Side-chain swaps in a minibinder against Tail protein

The target was Tail protein, with the sequence: MANKINNKDLSYFGASILASSYASLLTPSPLKAFVENADRSQPGTQVLVTNPQIDERDVTITFLIKGEDQADFLSKYNSFIAELYKGSILLYIDDLSTTYHLLYSNVTQYDNYVLTACKLAVKFREPNPANRT

The starting minibinder had the sequence: SNYYEKEVKKAALKALKEAIKILGLNPSPKEIAKLFKIAIDNFKKMPKRAPTEVDIDEVVFALLDYIKSQN

Folding the sequences together gives this model.
């Protein structure tokens, strides 16, 4: 089975995911901040720990996009950007058997190779890491 | 192993040909040998297995980055 974005195979966009992106996907989400008191009239910080909850996180995925020629690349690239601009992203990762529910935020890095290939580092927001399917 | 080495060599040639095609290059034999070595080195940094299509794509882009750095 292939990796998918919004139920379309990444190959539809000429795209694949750079393997280093798995580190981002597997990084544990932070906990929501604890209630703390660091009053200057007492040593240290008092912390209340009850019912810890997982916080949202950002995740950056690097996509590799290539076409057969410049026209094919531009078509695939523009289609991929249009998909990201839908805002709501279902990213299925076959190796993890997991669909991430993401929101598109921005591109953090872009490298282009004579308009026939690119690397695209996309920052997503995962508002609820507990809501993976 | 003999199987792994053969599969890496096949993948390196495939990645090399794809990078050349993407950039529209006509490299000399010396340049081809250098790019092949770089491709081999990149596959050997990966887990020891027959390269997948994703592995090959990663090496293609490593070759593109190298060539771009040479102007």
């Amino acid at each position: 089975m292939a990796n998918k974005i919004n139920n379309k195979d990444l190959s539809y966009f000429g795209a694949s995911i750079l393997a280093s992106s798995y580190a981002s996907l597997l990084t544990p989400s932070p906990l929501k901040a604890f209630v703390e008191n660091a009053d200057r009239s007492q040593p240290g910080t008092q912390v209340l720990v009850t019912n810890p909850q997982i916080d949202e996180r950002d995740v950056t995925i690097t996509f590799l996009i290539k076409g057969e020629d410049q026209a094919d690349f531009l078509s695939k690239y523009n289609s991929f950007i249009a998909e990201l601009y839908k805002g709501s992203i279902l990213l299925y990762i076959d190796d993890l058997s997991t669909t991430y529910h993401l929101l598109y935020s921005n591109v953090t890095q872009y490298d282009n190779y004579v308009l026939t290939a690119c690397k695209l580092a996309v920052k997503f927001r995962e508002p609820n890491p507990a809501n993976r399917t | 192993s003999n199987y792994y080495e053969k599969e890496v060599k096949k993948a390196a040639l495939k990645a090399l040909k794809e990078a050349i095609k993407i950039l529209g290059l006509n490299p000399s034999p010396k340049e081809i040998a250098k790019l092949f070595k770089i491709a081999i080195d990149n596959f050997k940094k990966m887990p020891k297995r027959a390269p997948t299509e994703v592995d090959i794509d990663e090496v293609v882009f490593a070759l593109l980055d190298y060539i771009k750095s040479q102007n």

All structures and effects on binding described here were computed predictions, not measurements.

The first design carried L64K, in helix 3 of the binder, where the leucine had packed against target Y113. The swap was predicted to weaken binding greatly and was dropped. The lysine could not be placed reliably, but a charged side chain probably made a poor substitute for a nonpolar one beside the tyrosine ring.

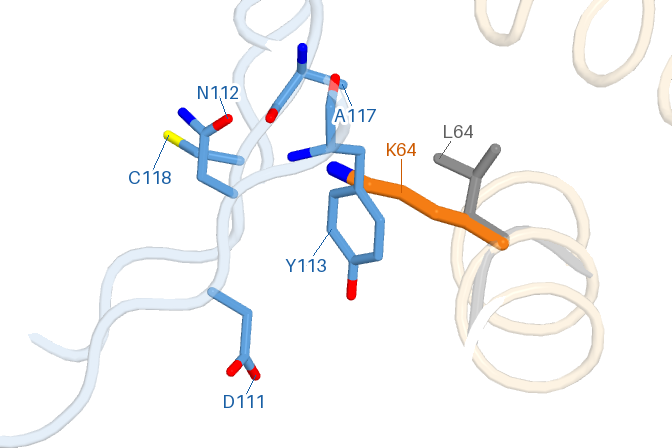
L64K laid onto the earlier design's pose, with the old side chain gray, the new one orange, and target D111, N112, Y113, A117 and C118 blue. Only one of the repeated predictions is pictured each time, with dashes for its possible hydrogen bonds; the discussion ignores those that don't recur across predictions.

F61G removed a helix 3 side chain that had rested on target L64, K66, Y113, A117, C118 and K119. Predicted binding weakened, so the starting sequence remained the working design. The modelled pose was uncertain, though glycine would presumably have left this patch of the target's strands uncovered.

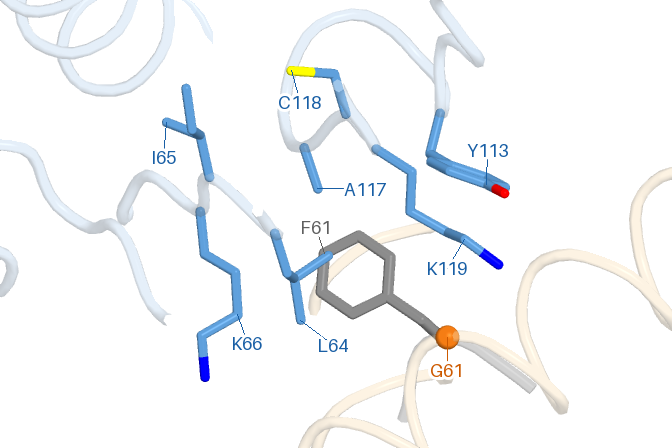
F61G with target L64, K66, Y113, A117, C118 and K119.

In binder helix 1, K21L replaced a lysine that had formed a salt bridge with target E68. Binding was predicted to stay about the same, and the swap was not kept. Leucine made no lasting contact with the target, suggesting that the salt bridge had contributed little.

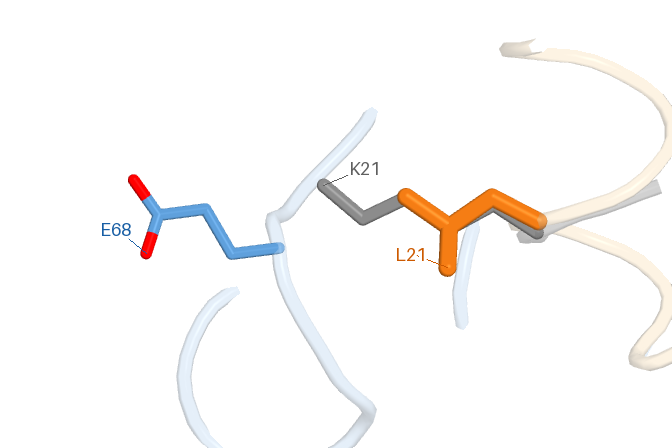
K21L with target E68.

K21R exchanged the same lysine, the partner of target E68, for another positive residue. This was predicted to strengthen binding, and it became the working design. Arginine lay against target E68 and hydrogen-bonded to the backbone of G67 and E68. Nearby, binder I22 traded a backbone hydrogen bond to target T116 for packing, and binder L23 lost contact with target V114. The gain probably came from the guanidinium group, which can donate hydrogen bonds to neighboring carbonyls in a loop.

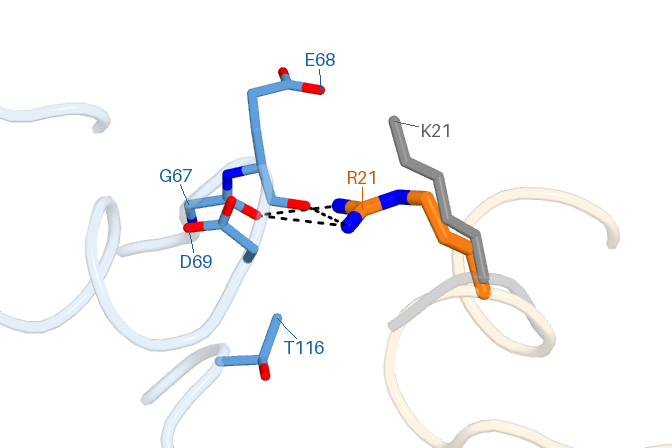
K21R with target G67, E68, D69 and T116.

The next design, L64I, put an isomer in place of the binder leucine that lay against target Y113. Predicted binding fell sharply, and leucine was retained. Isoleucine still touched Y113, so the contacts did not explain the loss; branching near the backbone may have suited the helix poorly.

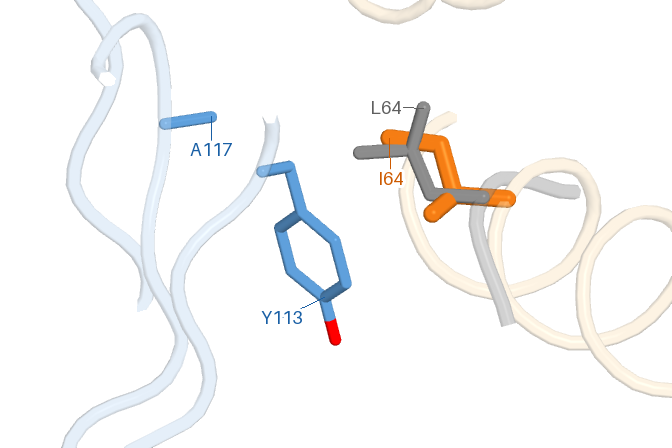
L64I with target Y113 and A117.

F61K introduced a positive charge where the binder's ring had covered target L64, Y113, A117, C118 and K119. It was predicted to weaken binding severely and was discarded. No dependable pose emerged. Lysine lacked the ring's broad surface and may also have been repelled by target K66 and K119.

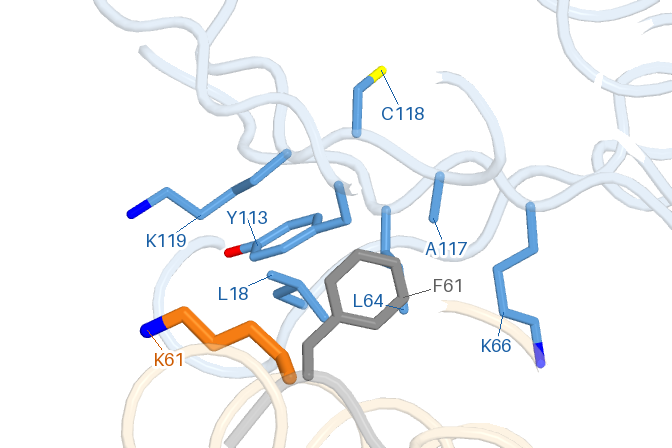
F61K with target L18, L64, K66, Y113 and K119.

V54D changed a helix 3 valine that had only grazed target I17. With binding predicted to strengthen, the swap joined K21R in the working design. The aspartate merely brushed target N3 and S16, while binder I22 gained packing on target K66, and binder K68 on target Y113. A polar residue may have suited this edge of the interface, but its own contacts offered no clear explanation.

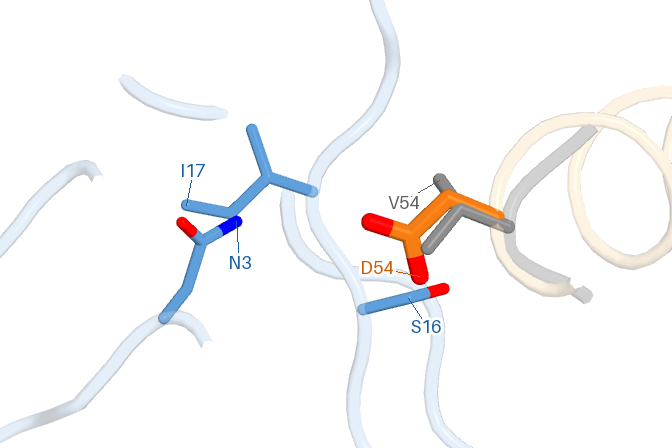
V54D with target N3, S16 and I17.

Binder E58, also in helix 3, had packed against target L18 and A19 and hydrogen-bonded to the A19 backbone. The swap E58I was predicted to weaken binding markedly and was set aside. Its pose was unresolved, but isoleucine cannot form a side-chain hydrogen bond, a plausible source of the loss.

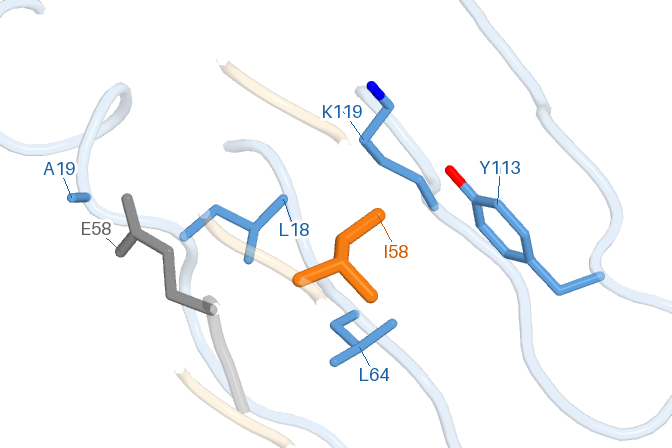
E58I with target L18, A19, L64, Y113 and K119.

D65S shortened a helix 3 residue that had made a hydrogen bond to target Y113 and a salt bridge with target K119. Modelled binding weakened, so aspartate stayed. Serine scarcely reached Y113. Binder F61 shifted from target L64 and Y113 toward L18, binder E58 lost its packing on L18, and binder L23 picked up Y113. The carboxylate therefore seemed to help position its neighbors as well as pair with the lysine.

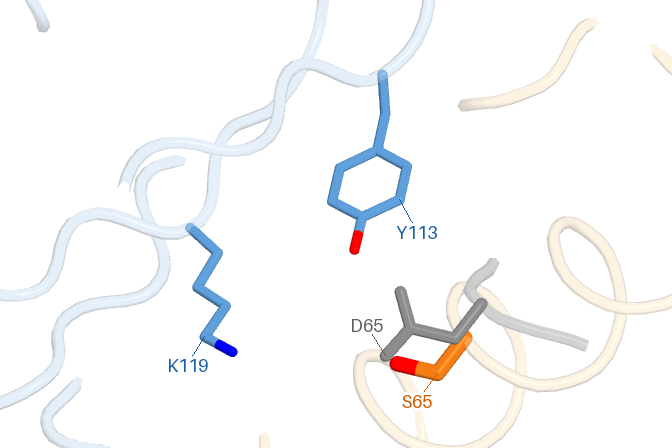
D65S with target Y113 and K119.

E58Y placed an aromatic ring where the binder's glutamate had met target L18 and A19 and bonded to the latter's backbone. A large loss of binding was predicted, and the working design was unchanged. Tyrosine had no reliable placement and may have been too bulky to approach the backbone in the same way.

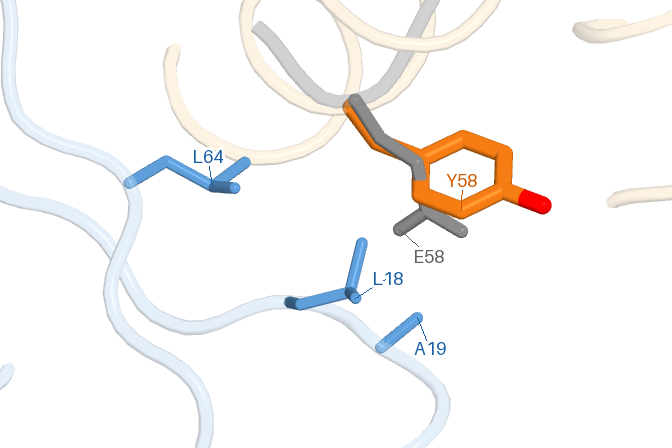
E58Y with target L18, A19 and L64.

R21A cut back the binder arginine that had bonded to the backbone of target G67 and E68. This design was predicted to weaken binding and was not adopted. Alanine had no persistent target contact, and binder I22 reverted from packing on target T116 to a backbone hydrogen bond. A methyl group was apparently too short to engage the loop.

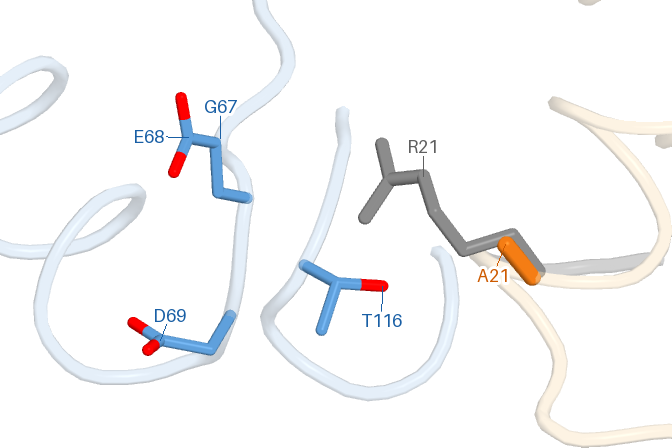
R21A with target G67, E68, D69 and T116.

F61D brought a negative charge to the site where the binder's ring had spanned target L64, K66, Y113 and A117 through K119. Predicted binding was weaker, and phenylalanine was kept. Aspartate packed against target L18 and K119 and formed a salt bridge with the latter. Binder K68 exchanged packing on target Y113 for a salt bridge with target D111, binder L23 gained Y113, and binder E58 lost L18. The new charge pairs seemingly could not make up for the lost packing.

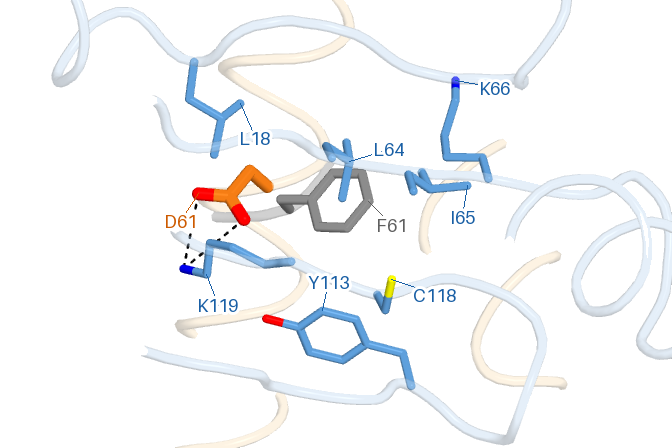
F61D with target L18, L64, K66, Y113 and K119.

E58Q neutralized the binder glutamate lying against target L18 and A19. Predicted binding was essentially unchanged, and the working design kept glutamate. Glutamine preserved the packing and hydrogen-bonded to the backbone of target I17 and A19. Alongside the isoleucine and tyrosine results, this suggested that a slender shape and polar tip mattered more than charge.

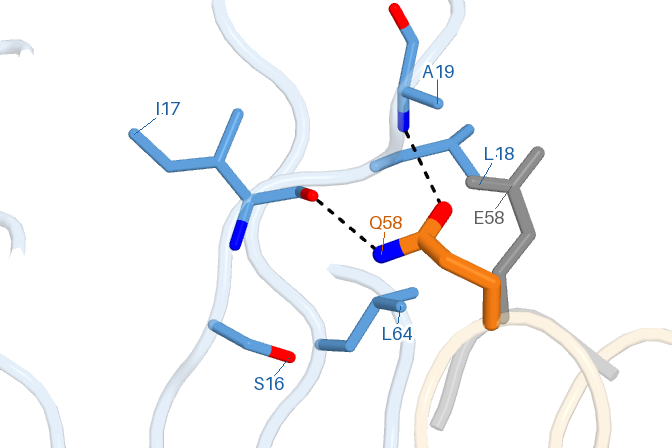
E58Q with target S16, I17, L18 and A19.

In helix 1, I22P replaced an isoleucine that had nestled against target K66, T116 and A117. The swap was predicted to weaken binding greatly and was rejected. Proline kept only the T116 contact. Binder R21 lost its bond to target G67 and its packing on E68, although binder L23 regained target V114. Lacking a backbone amide hydrogen, proline may have distorted the helix and displaced the adjacent arginine.

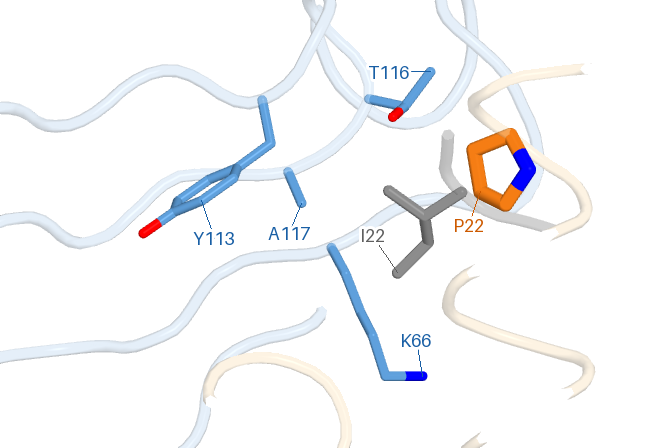
I22P with target K66, Y113, T116 and A117.

L64M substituted an unbranched side chain for the binder leucine beside target Y113. Methionine was predicted to strengthen binding, making K21R+V54D+L64M the working design. It packed on the same tyrosine, so no new partner accounted for the gain. Being more flexible than leucine or isoleucine, and without lysine's charge, it may have fitted the ring more closely.

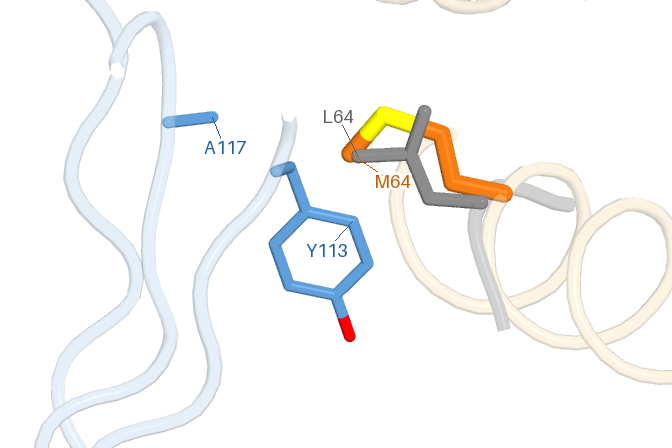
L64M with target Y113 and A117.

R21M put a long nonpolar side chain where the binder's arginine had engaged target G67 and E68. Binding was predicted to weaken, and arginine stayed. Methionine found no stable partner on the target, implying that length without hydrogen-bond donors was insufficient.

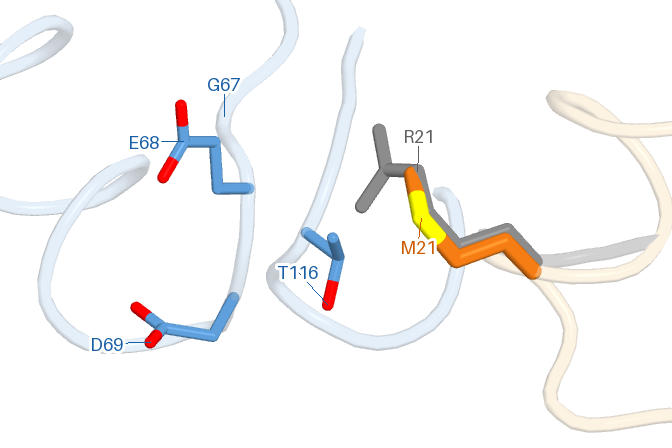
R21M with target G67, E68, D69 and T116.

F61L exchanged the binder's ring, still seated on target L64, K66, Y113 and A117 through K119, for an aliphatic group. The prediction was for much weaker binding, and the swap was dropped. Leucine touched target L18, Y113 and K119. Binder D57 gained packing on target L64, but binder R21 lost packing on target E68, and binder K68 lost its bond to the target N112 backbone. The patch appeared to need the ring's breadth, though the contacts did not explain why leucine cost more than glycine or aspartate had in earlier designs.

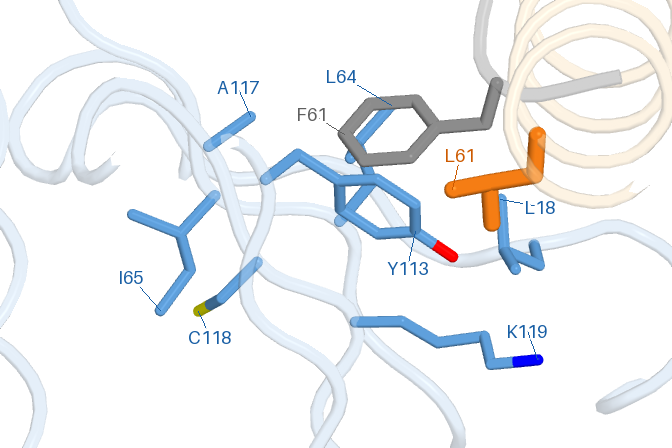
F61L with target L18, L64, Y113, A117, C118 and K119.

R21K restored the original lysine in place of the binder arginine bonded to target G67 and E68. The reversal was predicted to weaken binding and was not carried forward. Lysine re-formed the salt bridge with E68 but lacked the backbone bonds, supporting the idea that these counted for more than positive charge.

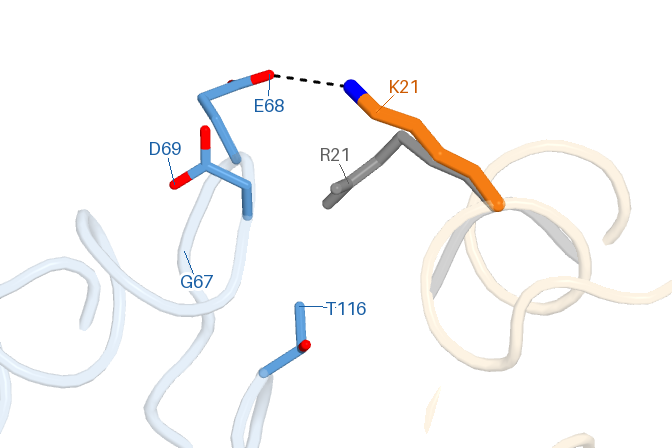
R21K with target G67, E68, D69 and T116.

E18G removed a helix 1 glutamate that had packed against target K66 and formed a salt bridge with it. Predicted binding weakened, so glutamate was retained. Glycine made no consistent target contact, although binder D57 gained packing on K66. The lost charge pair, perhaps together with glycine's low helix propensity, was the likely cause.

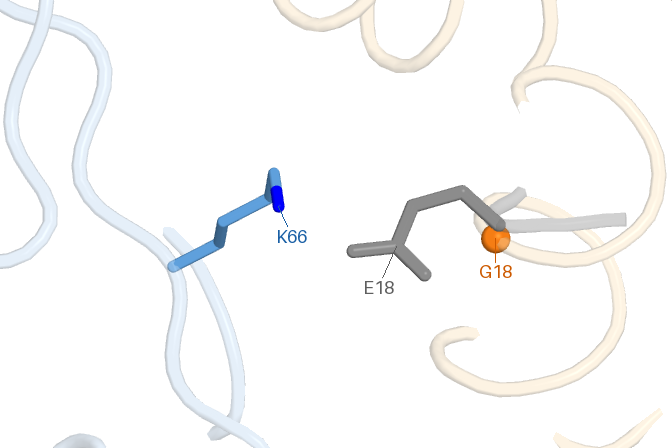
E18G with target K66.

The best design overall was K21R+V54D+L64M, which had a confidently modelled interface and was predicted to bind far more strongly than the starting minibinder. Its sequence was: SNYYEKEVKKAALKALKEAIRILGLNPSPKEIAKLFKIAIDNFKKMPKRAPTEDDIDEVVFALMDYIKSQN

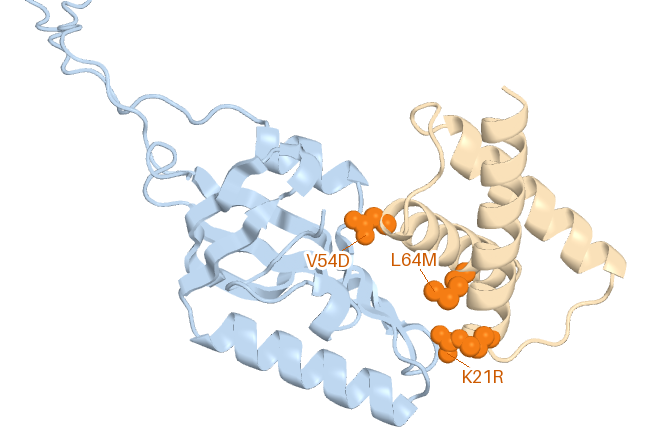
The final complex, with the target pale blue, the binder pale orange, and binder R21, D54 and M64 as orange spheres.

Taken together, the predictions favored a broad aromatic side chain at binder position 61, covering the target's strands around L64, Y113 and A117 through K119, and a flexible, nonpolar methionine at binder position 64 against target Y113. Around this core they favored acidic residues at binder positions 18 and 65, paired with target K66 and K119. Binder position 21 did best with arginine bonded to the target's G67–E68 backbone, position 22 with isoleucine, position 58 with glutamate or glutamine reaching the target A19 backbone, and the peripheral position 54 with aspartate rather than valine. Binder D57 and K68 also made polar contacts but were never varied. On the binder, the predictions argued against small, charged or aliphatic replacements for F61, lysine or isoleucine at 64, isoleucine or tyrosine at 58, proline at 22, and removing the charged groups at 18, 21 or 65.